The target was a protostome homolog of mesencephalic astrocyte-derived neurotrophic factor (MANF), and the binder was a helical miniprotein of 63 residues. All structures and changes in binding described here were computed, and none was measured.

Target sequence: MRLILVTFFLCFTYTFGAKVNDETCEVCVKFVRRFENSLEDAAKGNMDKISDAFKKFCLTAKGKDERFCYYVGGLKTSATYIVNELAKPVSWGMPAEKVCEKLKAKDSQICDLKYEKSVDFSTVKFDKLKVKELKKILENWGEVCRGCTEKSEFIRLVKELLPKYEPEAAKKRKDEL

Starting binder: MTPGERRMIEHPEQARREILHELDMIELALAKLEEVGGGDPRAIEMNLMNIREKIRRIRRKLA

Predicted structure:
């Protein structure tokens, strides 16, 4: 029993592979999930109908969704056509994360797509942001971190200014401020 | 072989194959540009953007 627990713990600590989820493959996972939720029952389990439905679903895609559709081959503007690599796992009933894992194996650029994020100041973990991202928050507020050289100084200033620029988020984050 | 051992043994041949794949995808985007010519401004924009991004990815692999 003790040896089994140690082996299980080590397996969890050493699984650093590229896990495909909403954070690591944001655009693909969110778009495929919406697509799967939009599928008619008549198309489910039919790869050709799913391929046609995907191309139709791509017709109204904009921004990063359009770029995803472009990479998979869902648009007439596309240069690469791997729609079957989406339609096949969808026809098997795979969740969006697994579909995107298979697409990543064909073109890793697909998982590099990220939506333009408005920072959710009510939930963001500032220590997880890069200095560049912290500077951008300050810049958007019209603020400058004078004399800052370390990440902790940027974090401190952002937290100090949060009640001024994001009062509702600051109320929700009382334990950090 | 563990994931950590695989990462430590990353070969120049694998990097070469990945770059060749990116070049093949650039060739497909160029072929699309030739197909559409001047008749589809959106296709031109998207395929040029794709080529640009793939060149950046190749440069990062060579750095």
């Amino acid at each position: 029993m003790r040896l089994i627990l140690v082996t299980f713990f080590l397996c969890f600590t050493y699984t650093f592979g590229a896990k495909v989820n909403d954070e690591t493959c944001e655009v693909c996972v969110k778009f495929v999930r919406r697509f799967e939720n939009s599928l008619e029952d008549a198309a489910k389990g039919n790869m050709d109908k799913i391929s046609d439905a995907f191309k139709k679903f791509c017709l109204t895609a904009k921004g990063k969704d359009e770029r995803f559709c472009y990479y998979v081959g869902g648009l007439k503007t596309s240069a690469t056509y791997i729609v079957n690599e989406l339609a096949k796992p969808v026809s098997w009933g795979m969740p969006a994360e697994k579909v995107c894992e298979k697409l990543k194996a064909k073109d890793s650029q697909i998982c590099d797509l990220k939506y333009e994020k408005s920072v959710d100041f009510s939930t963001v973990k500032f220590d997880k942001l890069k200095v560049k991202e912290l500077k951008k928050i300050l810049e958007n507020w019209g603020e400058v971190c004078r004399g800052c050289t370390e990440k902790s100084e940027f974090i401190r200033l952002v937290k100090e200014l949060l009640p001024k620029y994001e009062p509702e988020a600051a109320k929700k984050r009382k334990d950090e401020l | 072989m563990t994931p950590g051992e695989r990462r430590m043994i990353e070969h120049p041949e694998q990097a070469r194959r990945e770059i060749l794949h990116e070049l093949d995808m650039i060739e497909l985007a160029l072929a699309k540009l030739e197909e559409v010519g001047g008749g589809d401004p959106r296709a031109i924009e998207m395929n040029l953007m794709n080529i640009r991004e793939k060149i950046r990815r190749i440069r990062r692999k060579l750095a």

The site ran from a helical stretch bearing E66, R67, Y70 and Y71, across the loop from L75 to Y81, to a polar patch of K106, D107, S108, Q109 and D112. Helix 2 of the binder made most of the contacts, while helix 1 reached the loop and D107. Throughout, residues numbered 66 or higher are the target's, and all lower numbers are the binder's.

The first variant combined A15->V, M25->K and K54->Q. In the starting binder, A15 had no lasting contact, M25 rested against the target's D107, and K54 hydrogen-bonded to Q109. The set was predicted to be neutral, so the starting design remained the current lead. K25 formed a salt bridge with D107, and both K25 and Q54 hydrogen-bonded to Q109, but these plausible contacts brought no net gain.

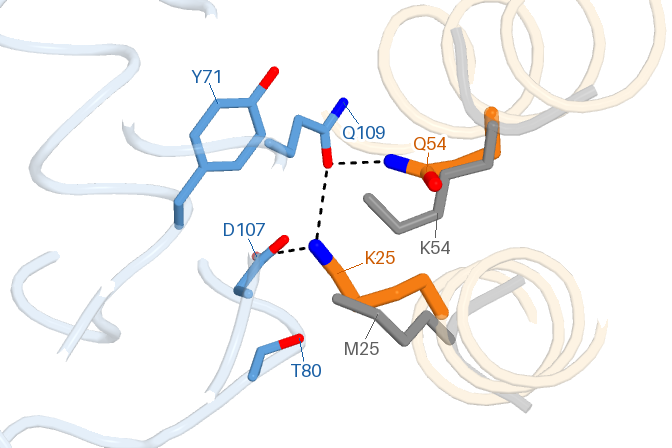
M25->K and K54->Q near the target's D107 and Q109, with old side chains in gray, new ones in orange and target residues in blue. These views use one predicted model apiece and draw its polar contacts as dashes; some don't hold up in repeat predictions, and the text doesn't count them.

N50->F replaced an asparagine that lay against Y70 and hydrogen-bonded to it. This gave a poorer predicted binder. The phenylalanine touched both Y70 and Y71, but the hydrogen bond was gone, K32 left S78, and the binder's E22 came close to the similarly charged D107. Those costs may have outweighed the added aromatic contact.

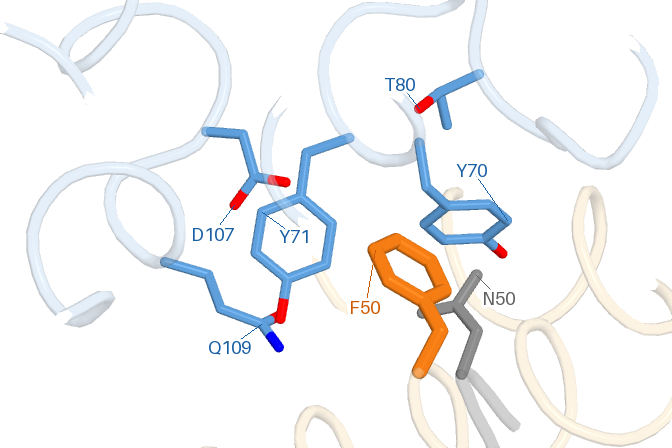
N50->F with the target's Y70, Y71 and T80.

On helix 1, H21->F changed a histidine that only grazed K106. The edit was predicted to be strongly damaging. F21 settled against D107 while M25 lost its contact there, and a nonpolar ring was probably a poor neighbor for a carboxylate that prefers water or hydrogen-bond donors.

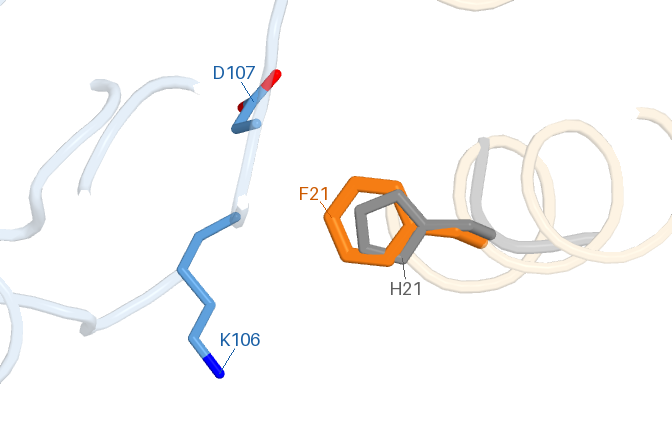
H21->F beside the target's K106 and D107, with the old binder superposed on the new pose.

The next variant joined E5->A and M49->Q to N50->F. E5 had no steady partner, M49 leaned on R67, and N50 bonded to Y70. The combination was predicted to be advantageous, and all three edits entered the current lead. Q49 stayed against R67, F50 contacted both tyrosines, and the backbone of M46 gained a hydrogen bond to R67. Since N50->F alone had been unfavorable, one or both companions apparently changed the balance, though their shares could not be separated.

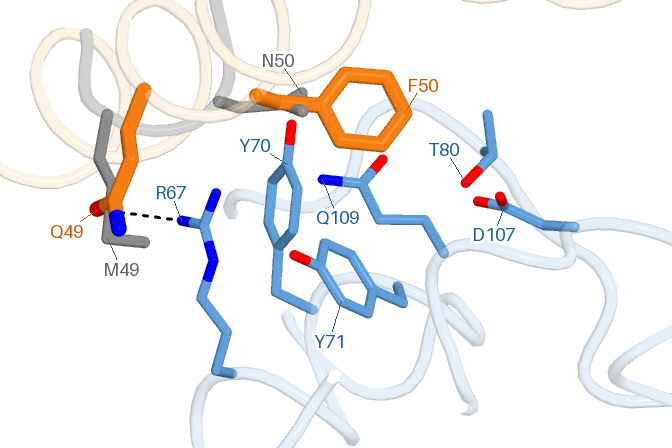
M49->Q and N50->F with the target's R67, Y70 and Y71.

M46->Y, N47->E and E53->T came together. M46 sat among E66, Y70, L75 and T77, N47 hydrogen-bonded to Y70 and the T77 backbone, and E53 brushed Q109. By the model, this variant was far less likely to bind. It could not be placed reliably on the target, so its contacts were unknown. Tyrosine may have been too bulky, and glutamate lacks the hydrogen-bond donor of asparagine.

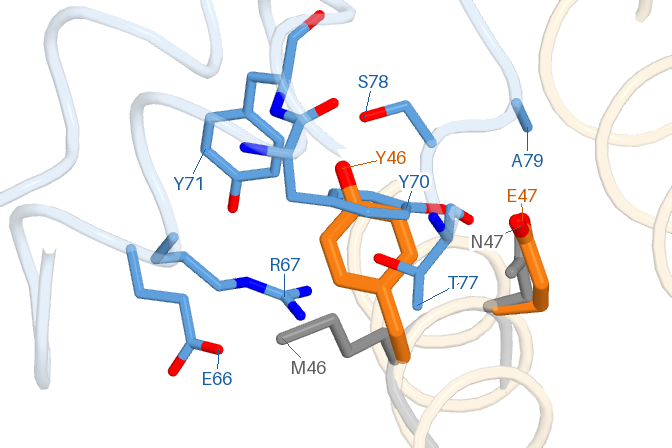
M46->Y and N47->E near the target's E66, Y70 and T77, with the variant superposed on the earlier pose.

Q14->E put a negative charge at a helix 1 position that made no persistent contact with the target. It was predicted to be tolerated, without benefit, and was not kept. E14 found no partner either, which probably explained the indifference.

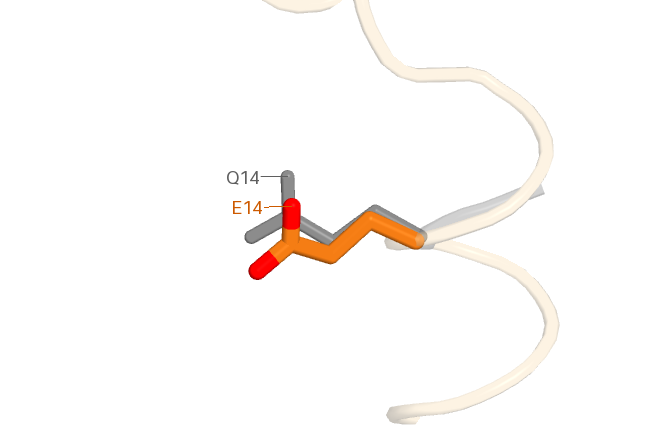
Q14->E, with the old binder superposed on the new pose and no target residue near enough to draw.

Q14->L was then paired with A43->L, which enlarged an alanine lying against T77. The pair was predicted to be severely deleterious, and no dependable binding arrangement emerged. With position 14 outside the interface, crowding of the target loop by L43 seemed the likelier cause, although that edit was never tested alone.

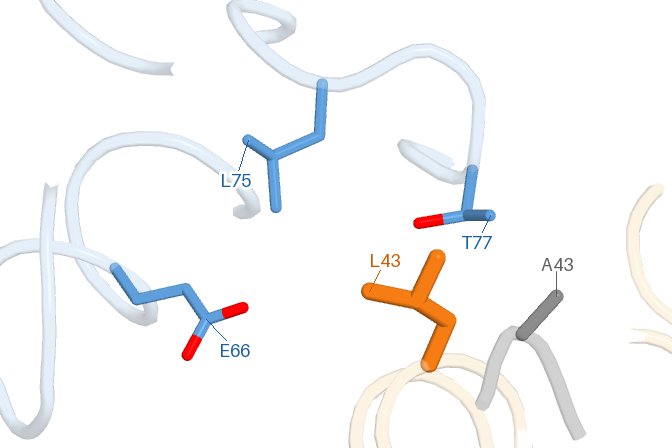
A43->L with the target's E66, L75 and T77.

N47->V and E53->R changed the asparagine linking Y70 to the T77 backbone and the glutamate at the edge of Q109. The result was a much poorer predicted binder, whose position on the target was uncertain. Valine could not supply the asparagine's side-chain hydrogen bonds, and arginine reversed the charge at 53. Either might have been enough.

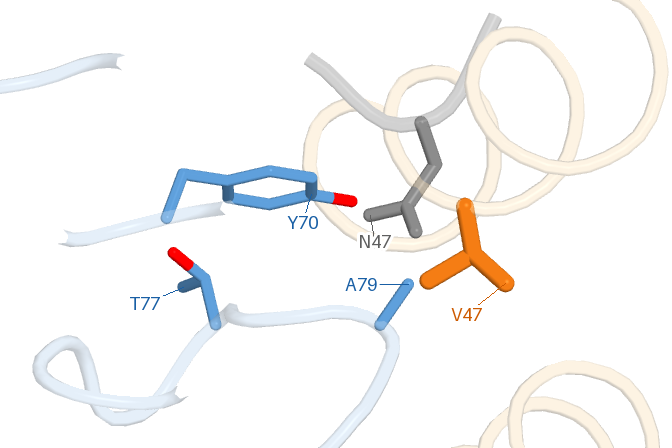
N47->V with the target's Y70, T77 and A79.

Q49->E turned the amide resting on R67 into an acid. This was predicted to be highly damaging. E49 still touched R67 but formed no salt bridge with it. Instead the binder shifted, its E45 paired with R67, and M46 lost both its T77 contact and its backbone hydrogen bond. The added charge may have favored an arrangement that drew M46 off the loop.

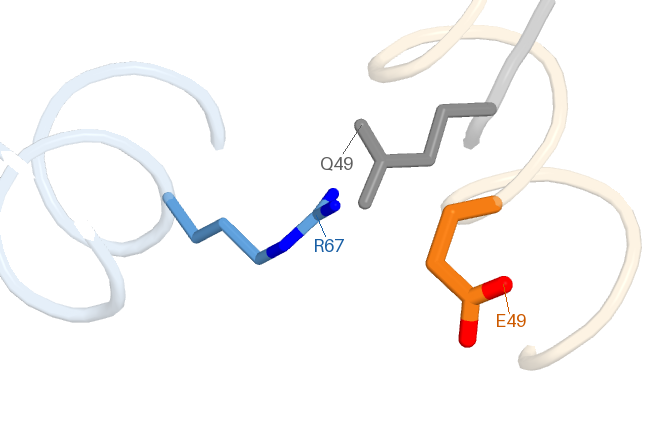
Q49->E beside the target's R67.

Another variant combined Q49->E, again at the R67 contact, with M25->Q, where methionine had lain against T80 and D107. It was much less likely to bind, by the model. Q25 hardly reached those residues, E45 again paired with R67, and M46 again left T77. The binder's R42 also approached the like-charged R67. The repeated pattern pointed toward E49, leaving the cost of Q25 unclear.

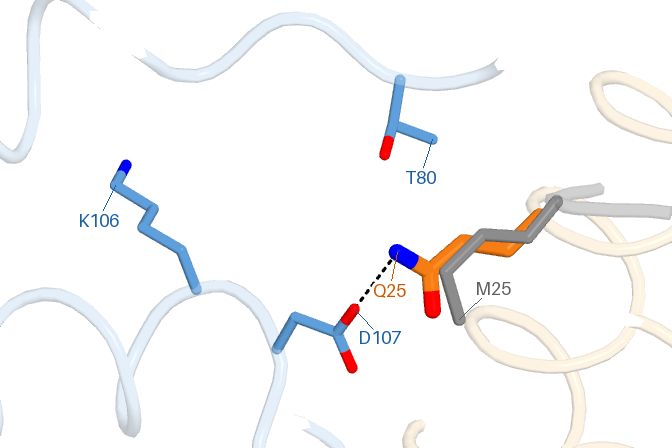
M25->Q with the target's T80, K106 and D107.

K54->R exchanged one basic residue for another. In the current lead, K54 made a salt bridge to D107 and lay against Q109, hydrogen-bonding to it. The exchange was predicted to be neutral and was not carried forward. Arginine reproduced those interactions, and the small adjustments elsewhere apparently canceled out.

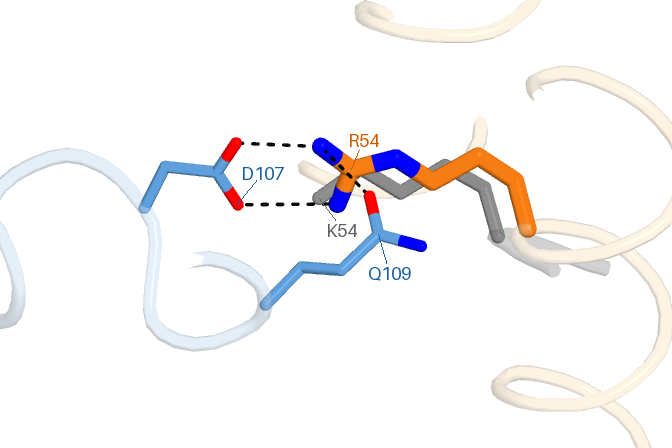
K54->R with the target's D107 and Q109.

E18->D and L28->G shortened two residues of helix 1. E18 had no regular contact, and L28 only skimmed A79 and T80. Predicted binding became far poorer, and the complex could not be modelled with confidence. Such sparse contacts did not explain the loss, but glycine and aspartate both form helices poorly and may have weakened the binder's fold.

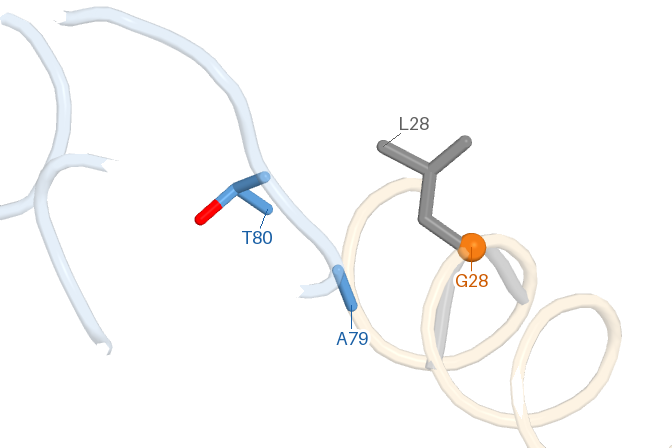
L28->G near the target's A79 and T80, with the variant superposed on the earlier pose.

E53->N, on its own, altered the glutamate that lightly touched Q109. It was predicted to be strongly deleterious. N53 lay more fully against Q109, but K54 lost its hydrogen bond there, E45 paired with R67, and M46 came off T77. The resemblance to Q49->E suggested that the placement of acids along helix 2 helped determine how it met R67.

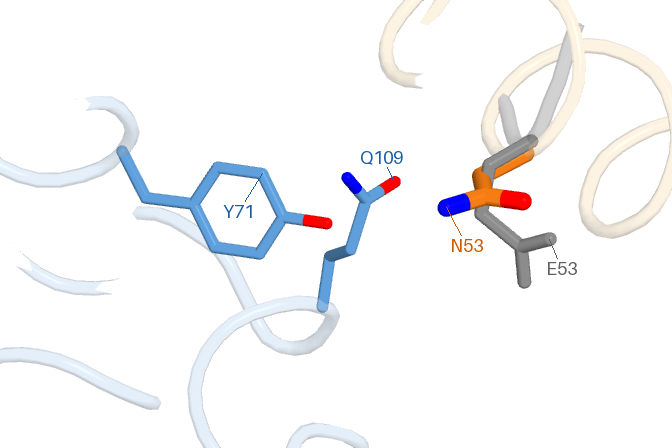
E53->N with the target's Y71 and Q109.

K32->Q, M46->L and R57->F spanned the interface. K32 hydrogen-bonded to Y81 and the K76 backbone, M46 lay between the target's helix and loop, and R57 bonded to S108 and paired with D112. The model made this variant far less likely to bind. Q32 and F57 kept surface contact but lost those polar bonds, while L46 no longer reached L75 or T77. A new salt bridge from R60 to D112 evidently did not compensate, and no single edit could be blamed.

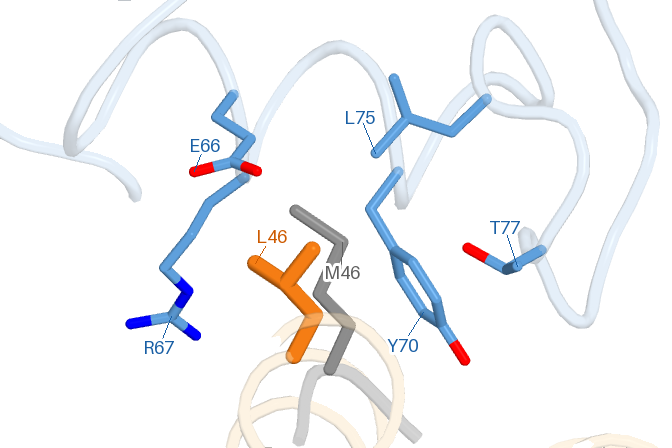
M46->L among the target's E66, Y70, L75 and T77.

K54->Q was next tried alone, removing the charge from the lysine that engaged D107 and Q109. It was predicted to be beneficial and joined the current lead. Q54 kept the hydrogen bond to Q109 and gave up the salt bridge. Meanwhile H21 switched its hydrogen bond from the K106 backbone to D107, E22 no longer sat near D107, and K32 and R42 added loop contacts. These adjustments may have helped, but several had also accompanied the neutral K54->R, so the contacts explained the gain only partly.

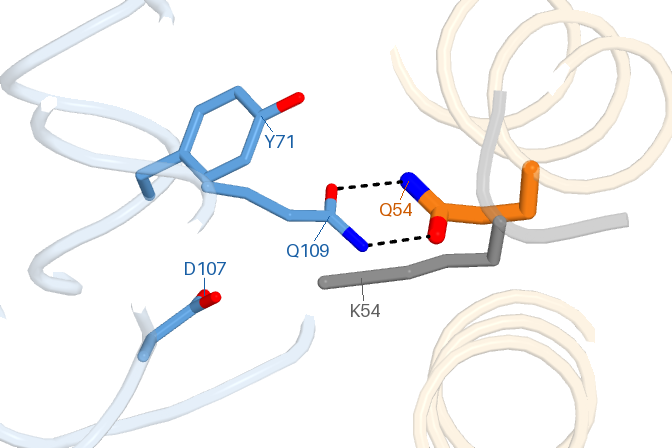
K54->Q with the target's Y71, D107 and Q109.

H21->M and L28->H replaced the histidine now bonded to D107 and the leucine at the fringe of A79 and T80. Together they gave a poorer predicted binder. H28 sat more closely on the loop, but M21 merely brushed S108 and Q109, and M25 lost T80. Removing a polar partner from D107 plausibly cost more than H28 returned.

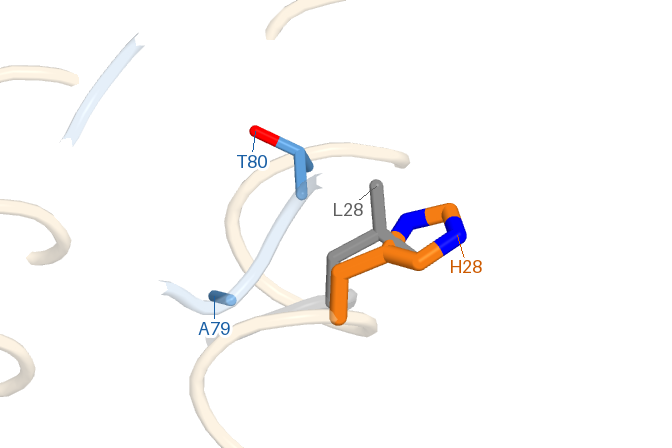
L28->H beside the target's A79 and T80.

H21->Q changed the same D107 partner, this time alongside A29->V, at an alanine just within reach of Y70 and A79. The pair was predicted to be very damaging, and it yielded no trustworthy placement. A branched valine may have fitted badly in the helix or against the target, but losing the histidine could also have been responsible.

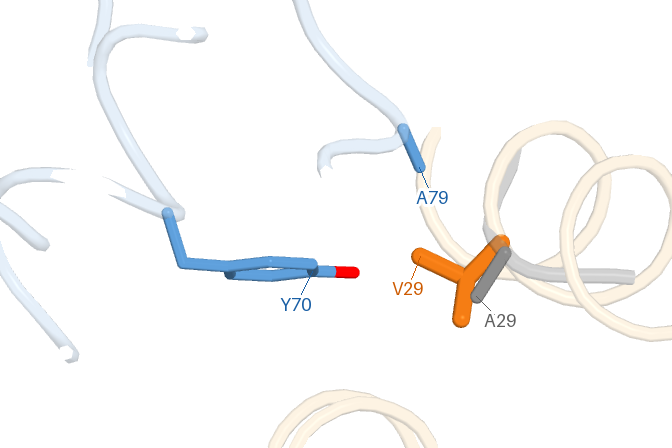
A29->V with the target's Y70 and A79.

M25->K returned together with R56->E. By then M25 touched only T80, and R56 had no stable contact. This variant was a better predicted binder and became the current lead. K25 retained T80, formed a salt bridge with D107 as H21 gave up its hydrogen bond there, and bonded to Q109. Elsewhere L28 met A79, F50 reached T80, and E53 paired with R67. Lysine seemed well suited, offering a hydrocarbon stem and a charged tip. Still, it had brought no gain in the first variant, and E56, though it did not engage the target, may have contributed through charge.

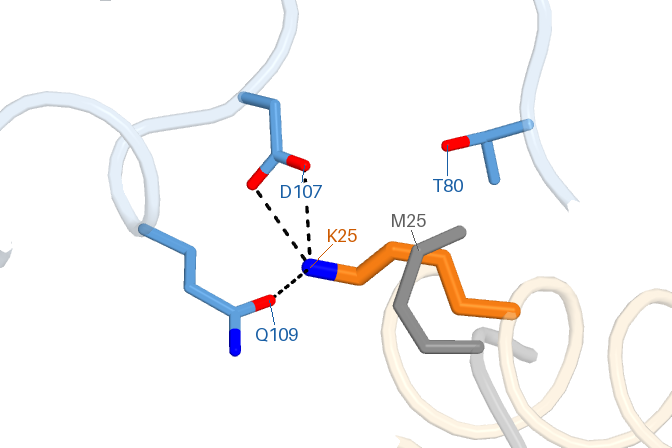
M25->K with the target's T80, D107 and Q109.

K25->M and F50->N restored two starting residues, replacing the lysine on T80, D107 and Q109 and the ring on Y70, Y71 and T80. The double reversion was predicted to be strongly deleterious and was dropped. N50 regained its hydrogen bond to Y70 but reached neither Y71 nor T80, M25 held only T80, and E53 lost a hydrogen bond to Q109. This suggested that K25 and F50 mattered in this background, without showing how much each supplied.

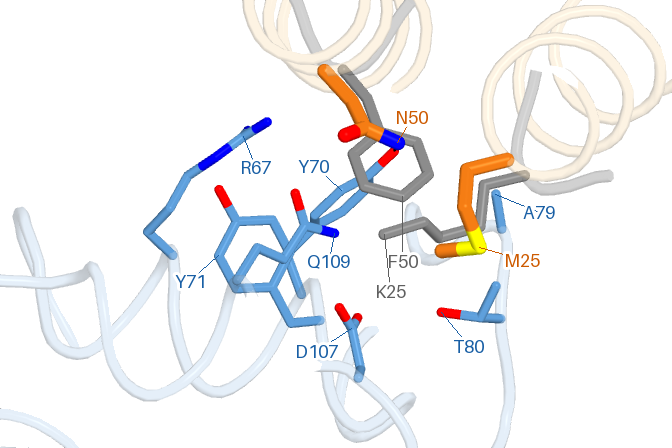
K25->M and F50->N with the target's Y70, Y71, T80, D107 and Q109.

The best design overall was therefore the one that had gained M25->K and R56->E on top of E5->A, M49->Q, N50->F and K54->Q. It was a far better predicted binder than the start, and its interface was modelled with confidence.

Final binder: MTPGARRMIEHPEQARREILHELDKIELALAKLEEVGGGDPRAIEMNLQFIREQIERIRRKLA

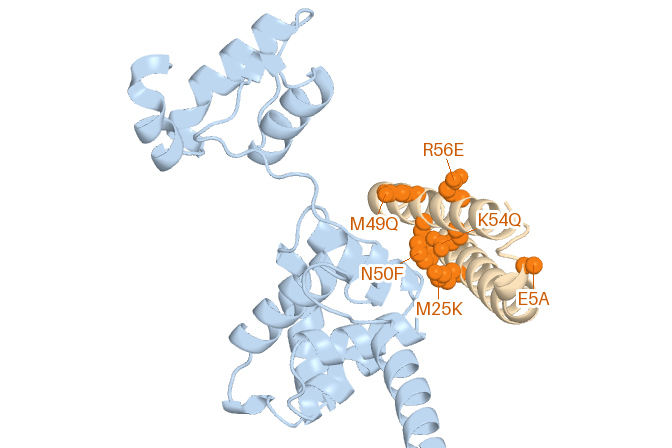
The whole final complex, with the target in pale blue, the binder in pale orange and side chains that differ from the start as orange spheres.

Taken together, the predictions favored a closely fitted center on helix 2. That meant a small A43 against T77, a long, flexible M46 reaching from E66 and Y70 to L75 and T77, and an amide at N47 bridging Y70 and the loop backbone. An aromatic F50 over Y70, Y71 and T80 was favored only in company with other edits. The evidence for positions 43, 46 and 47 came from combined edits, so those preferences remained inferences.

Around that center, the predictions favored polar side chains matched to their neighbors: basic R42, K25 and R57 opposite E66, D107 and D112, respectively, and K32 bonding to Y81 and the K76 backbone. The target's R67 was best served by an acid at 53 and a neutral residue at 49, while a neutral amide at 54 suited Q109. The predictions went against an acid at 49, any tested replacement of E53 or H21, and variants that enlarged A29 or A43 or put glycine into helix 1. An extra salt bridge was not enough to improve predicted binding, and the favored designs all kept M46 and N47 seated against the target's loop.